Client: The target is profilin from Trichoplax: MSWDGFITKIVASGKVAQAAIYGRDGCIWALSPGFQLSGDEVKVILDYKKNISSLKTDGFTVNGVKYTLLTVAQDQCMLIGTAQQGGGVYISFTKQAFVLGTYTHSMQPGPCETVISETAEELIKLGY

The starting minibinder is: NEEPLDEEEREEYRELQENMADFARRTYEHYGRYGAGATPEEIEDFIRHIYENVMLRAWRRRVRERRAARQ

Computed backbone of the complex, before any changes:
Amino acid sequence: MSWDGFITKIVASGKVAQAAIYGRDGCIWALSPGFQLSGDEVKVILDYKKNISSLKTDGFTVNGVKYTLLTVAQDQCMLIGTAQQGGGVYISFTKQAFVLGTYTHSMQPGPCETVISETAEELIKLGY
Amino acid sequence: NEEPLDEEEREEYRELQENMADFARRTYEHYGRYGAGATPEEIEDFIRHIYENVMLRAWRRRVRERRAARQ
């Protein structure tokens, strides 16, 4: 399955609004249509361990949308963020990448997490 | 393995519980402050979902992997 195939499956689930996979080097592996992080947004995500406090207080952006960090599942290396107007974002790290998914205010946060975590687990099982 | 938890594993478990408590508190604060439309039951289900499927699962995997690496 190609990297784009993972994104297609994520979006087809109906539980994730926008999705992306980035390498830990900042390279794009796959994007859902019309969705992309800026270089600064990717850098903030990759450097999250140095900035946890500011991510919780000042927030961060993903494709121009502002989120605040609710928590880090530190040993899972997962970021859980929410937008003030509703919706949120999950970012799950693997050895070589991170898998990111958003949900809107009309979508449930739990099912979105499940899809993103299962995708990250598939990458891990494949050695990524 | 049926080994009891060692001191490092017990400390990690305490940190997991503290992180989970902080997550639960922040989640209730978020939904209370911004009126995100979730019922108390949905909020509790979300919190339980994250605890069981993200936080606890990750800690169990780390313990398993660390113990396997000692072979």

Consultant: Structures and outcomes here are computed, not measured, with each change judged from the predicted interface.

Client: What does R62->E do? In the binder's second helix, R62 forms a salt bridge with target D75.

Consultant: Predicted affinity decreases, and the model finds no convincing bound arrangement. Glutamate probably turns an attraction to D75 into repulsion. The starting design remains the incumbent.

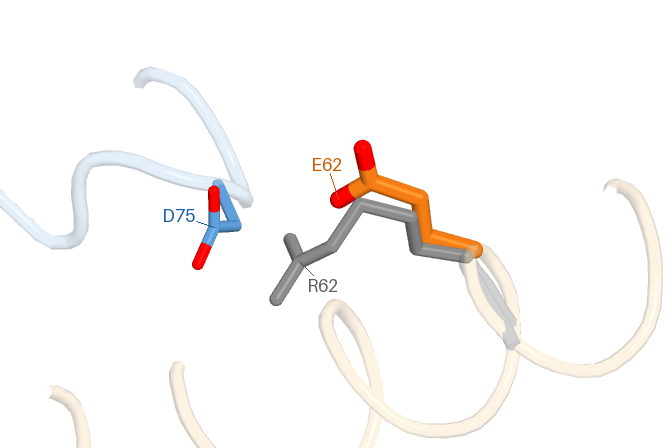
R62->E overlaid on the earlier pose near target D75, with the old side chain gray, the new one orange and target residues blue. In every panel, a dashed line is a polar contact in that particular model; only those that persist from model to model count as bonds in the text.

Client: And D22->Q, in the first helix, where the aspartate pairs with target K56?

Consultant: This variant is a poorer predicted binder and is dropped. Its placement is uncertain, but neutral glutamine cannot form a salt bridge, which suggests the charge matters.

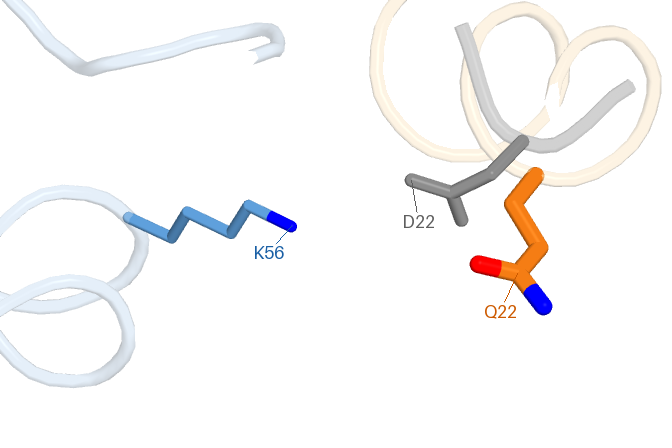
D22->Q near target K56.

Client: How about A24->E, A58->P and R62->L together? A24 has no consistent target contact, while A58 and R62 lie against D75.

Consultant: The variant comes out ahead in the prediction and becomes the incumbent. E24 stays clear of the target, P58 grazes D75 and Q76, and L62 only brushes D75. Binder N19 gains hydrogen bonds to target T71 and the V72 backbone, while binder R57 loses its salt bridge to target E121. No single replacement can take the credit, but the bridge to D75 is evidently dispensable here.

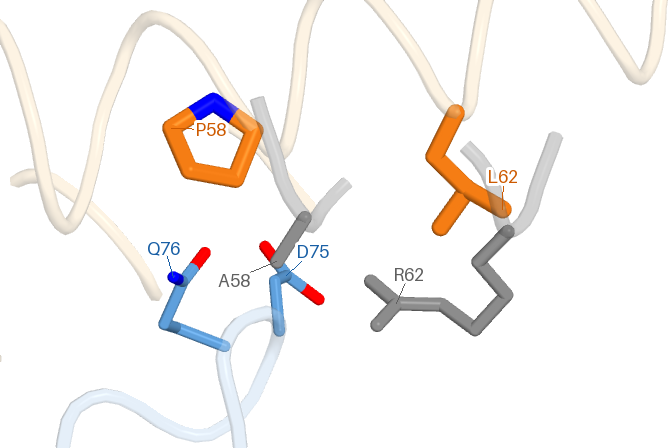
A58->P and R62->L beside target D75 and Q76.

Client: What about F23->W, F46->K and H49->L? F23 rests on target L70 and T71, F46 on L70 and P109, and H49 hydrogen-bonds to E113 and the G110 backbone.

Consultant: Predicted affinity decreases sharply, with no reliable pose, so the incumbent stays. Added bulk, a charge against a nonpolar patch and lost hydrogen bonds could each contribute.

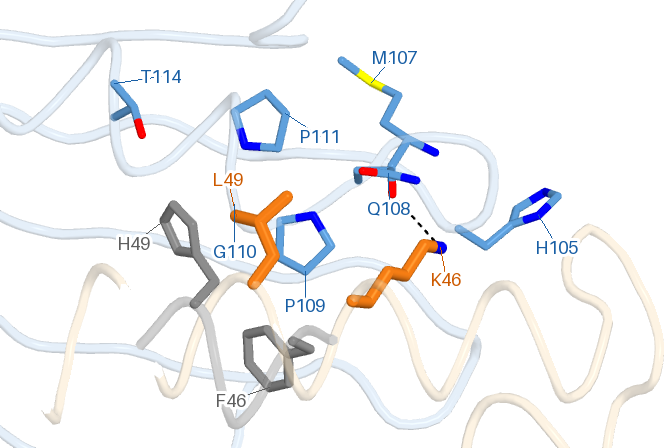
F46->K and H49->L near target P109, G110 and T114.

Client: What happens with G32->A, at a first-helix position with no regular target contact?

Consultant: It gives a better predicted binder and is carried forward. A32 also stays off the target, but binder H30 now packs against target A83. Alanine favors a helix more than glycine does, so it may steady this stretch.

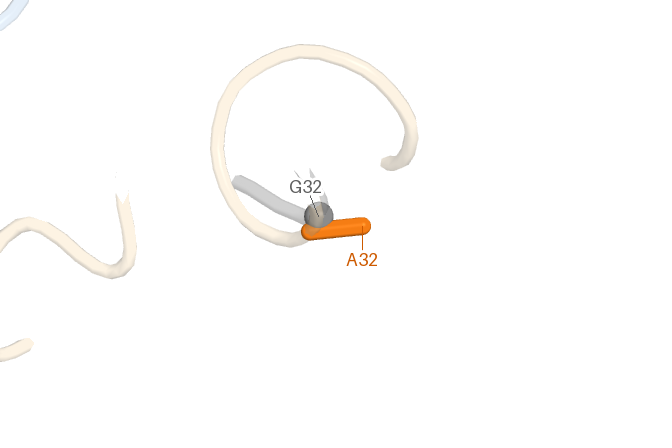
G32->A, with no target residue close enough to draw.

Client: Take D22->L, M55->A and R61->Y. D22 pairs with target K56, M55 lies on T71, and R61 has a salt bridge to E121 in the incumbent.

Consultant: That variant falls far behind in the prediction and is discarded. No dependable pose emerges. Removing two charge pairs and trimming a packing side chain are plausible causes, though their shares cannot be separated.

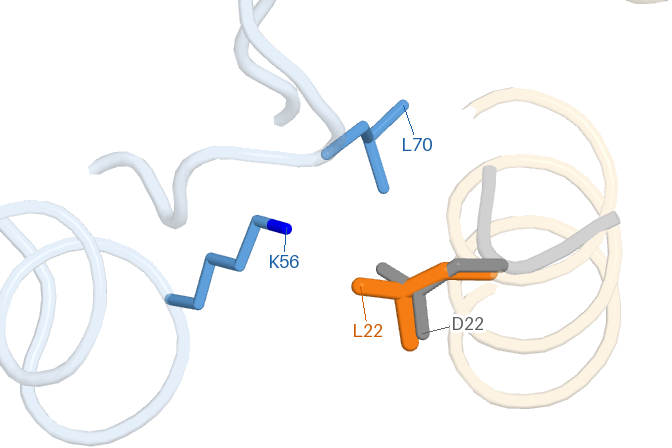
D22->L overlaid on the earlier pose near target K56 and L70.

Client: And H30->R? This first-helix histidine packs against target T82 and A83, hydrogen-bonding to T82 and the A83 backbone.

Consultant: Predicted affinity drops steeply, and the incumbent holds. The model cannot place the variant with confidence. Long, charged arginine probably cannot reproduce the compact ring's fit against this strand.

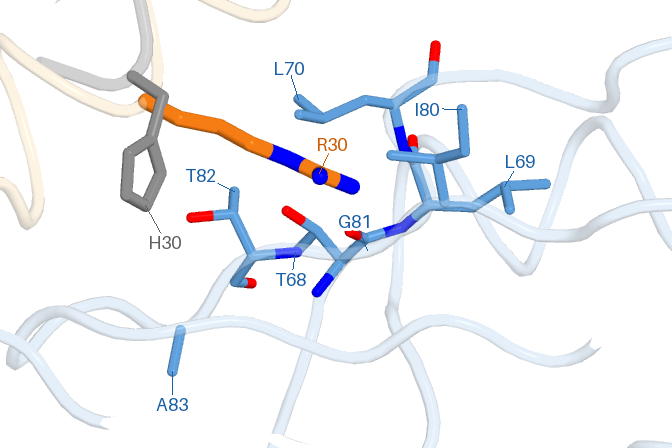
H30->R overlaid on the earlier pose near target T68, L70, T82 and A83.

Client: What of T27->R, one turn away, where threonine just brushes target L70?

Consultant: It is a much poorer predicted binder, with no settled pose, and is set aside. A light contact need not mean spare room: arginine may crowd the interface and bury a charge beside L70.

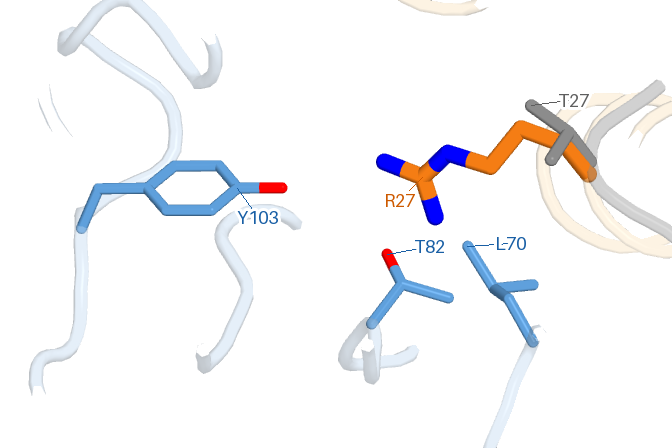
T27->R overlaid on the earlier pose near target L70, T82 and Y103.

Client: How does Y51->E fare? That second-helix tyrosine makes no lasting contact with the target.

Consultant: Predicted affinity increases, making this variant the incumbent. E51 makes no lasting contact either, so the contacts do not explain the gain.

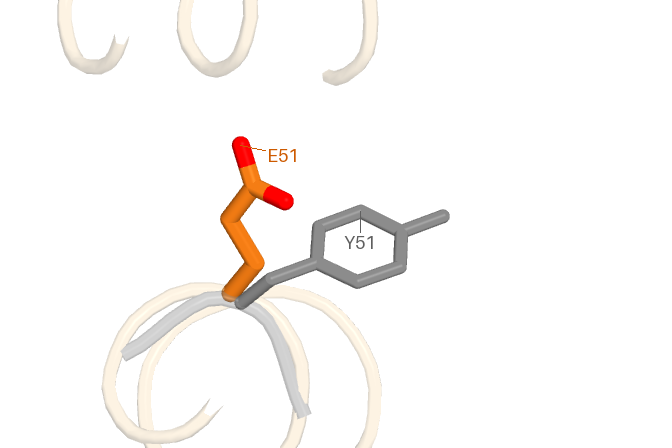
Y51->E, with no target residue near enough to show.

Client: Consider F23->W, H49->N and P58->H. F23 covers target L70 and T71, H49 engages G110 and E113, and P58 skims D75 and Q76.

Consultant: The combination comes out well behind in the prediction, lacks a credible pose and is not kept. Both variants that enlarge F23 and replace H49 fare badly, which casts suspicion on those changes without isolating either.

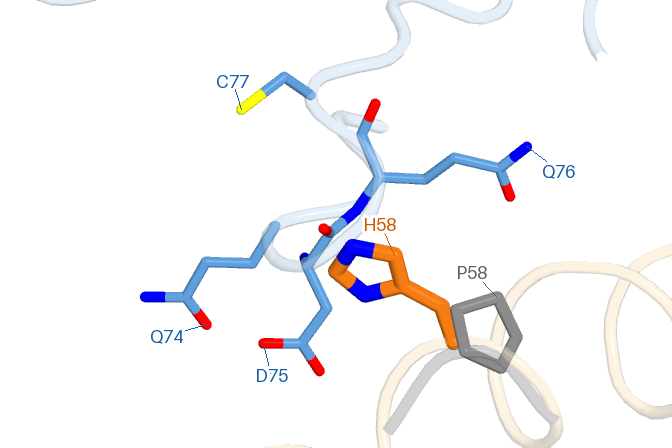
P58->H overlaid on the earlier pose near target D75 and Q76.

Client: What about R26->E? This first-helix arginine packs against target L70 and K56, close to the lysine's like charge.

Consultant: Predicted affinity decreases greatly, so R26 stays. E26 does form a salt bridge with K56, binder H30 gains contact with target T68 and L70, and binder Y34 hydrogen-bonds to the K56 backbone. However, D22 loses its own bridge to K56, and N19 loses its bonds to T71 and V72. The new pairing seems to shift the helix at the expense of existing contacts.

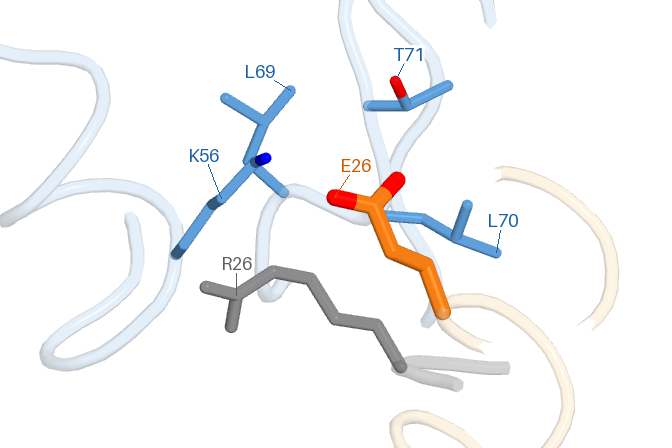
R26->E near target K56, L70 and T71.

Client: And F23->E alone, replacing the ring that lies on target L70 and T71?

Consultant: The result is a far poorer predicted binder, and the incumbent stands. There is no trustworthy pose, but glutamate presumably sacrifices aromatic packing and puts a charge against the leucine.

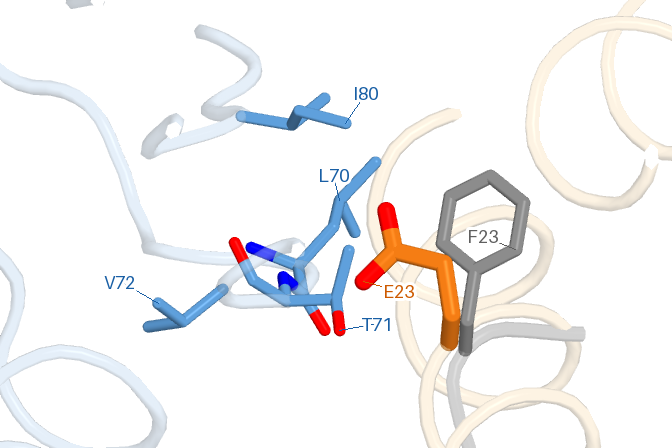
F23->E overlaid on the earlier pose near target L70, T71, V72 and I80.

Client: Suppose we combine H30->Y, Y31->H and Y34->H. H30 bonds to target T82 and A83, Y31 grazes T82, and Y34 packs against and hydrogen-bonds to Q84.

Consultant: The prediction puts this variant far behind, and it is dropped. Y30 still packs on T82 and A83 and bonds to the A83 and Q84 backbone, but the hydrogen bond to T82 is gone. H31 has no steady contact, and H34 touches Q84 without bonding to it. Those lost bonds may matter, though no one replacement can be blamed.

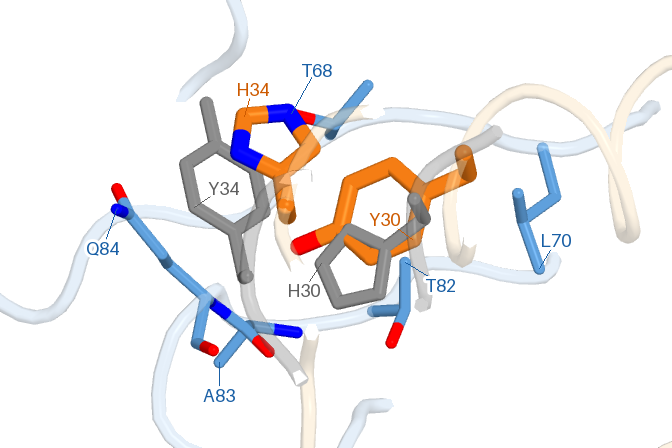
H30->Y and Y34->H near target T82, A83 and Q84.

Client: What does F23->H do at that same contact with target L70 and T71?

Consultant: Predicted affinity decreases, so phenylalanine remains. H23 keeps contact with L70 and hydrogen-bonds to T71. Binder R26 trades its packing on L70 for bonds to the L69 and L70 backbone, and N19 loses its bonds to T71 and V72. A ring seems to preserve some of the fit that glutamate loses, but a smaller, polar one apparently suits the site less than phenylalanine.

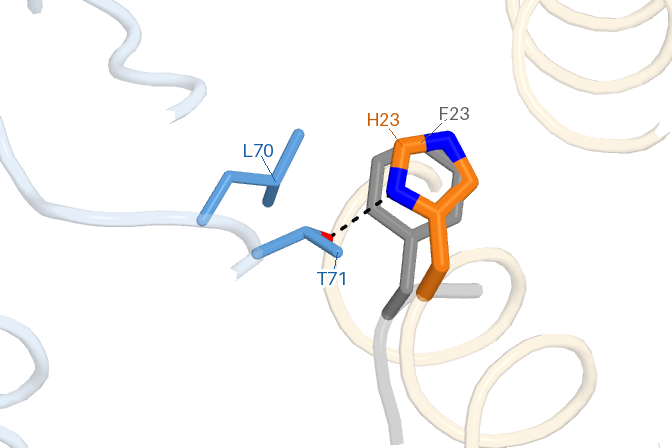
F23->H beside target L70 and T71.

Client: And I50->V, in the second helix, where isoleucine sits against target I80 and Y90?

Consultant: Predicted affinity is essentially unchanged, and the incumbent keeps I50. Valine retains I80 but no longer reaches Y90, suggesting that the latter contact adds little.

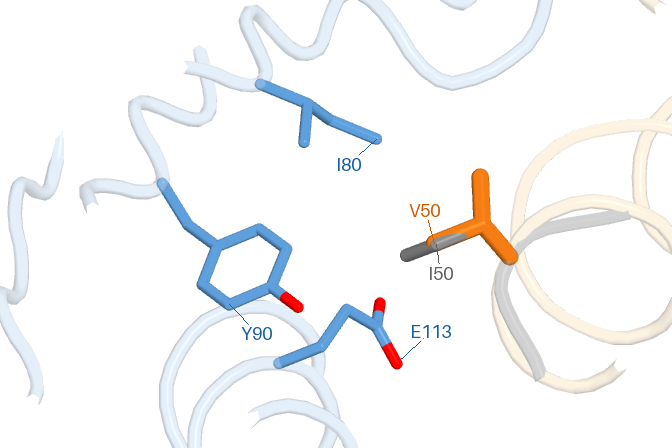
I50->V near target I80, Y90 and E113.

Client: How about L62->G, where leucine only lightly touches target D75?

Consultant: The two come out about level in the prediction, so L62 stays. G62 has no consistent contact, while binder V54 picks up target Q76. Position 62 appears to need no side chain, which fits repulsion as the explanation for the glutamate result.

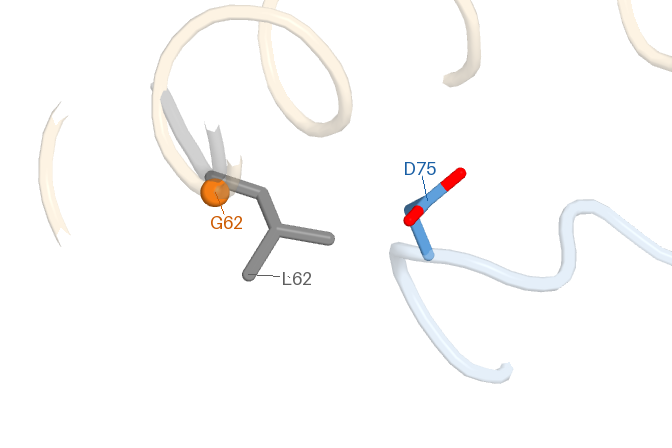
L62->G near target D75.

Client: Which design is best overall?

Consultant: The incumbent, carrying A24->E, G32->A, Y51->E, A58->P and R62->L, is a far better predicted binder than the start, with a confidently modelled interface: NEEPLDEEEREEYRELQENMADFERRTYEHYARYGAGATPEEIEDFIRHIEENVMLRPWRRLVRERRAARQ

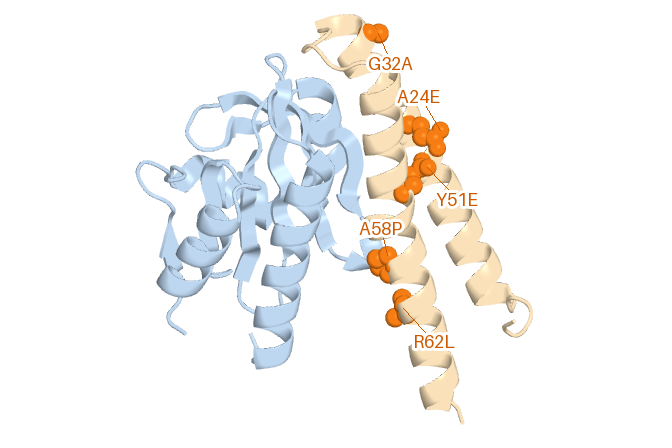
The final complex, with the target pale blue, the binder pale orange and side chains that differ from the start as orange spheres.

Client: So what does this target want from a binder?

Consultant: On the first helix, the predictions favor phenylalanine at 23 against target L70 and T71, an acid at 22 for K56, arginine at 26 lying across K56 and L70, and histidine at 30 against T82 and A83. N19 and Y34 add flanking hydrogen bonds, and helix-friendly alanine is preferred to glycine at 32.

On the second helix, they favor a branched nonpolar residue at 50 against target I80, either isoleucine or valine. Binder F46 on L70 and P109, H49 on G110 and E113, and M55 on T71 also look worth keeping, though they are only changed in combinations. V54 and W59 complete the packing against target E113 and D75.

The predictions disfavor glutamate or histidine at 23, arginine at 27 or 30, and an acid at 26 or 62. They reward preserving the central contacts and adjusting positions at or beyond the edge of the interface.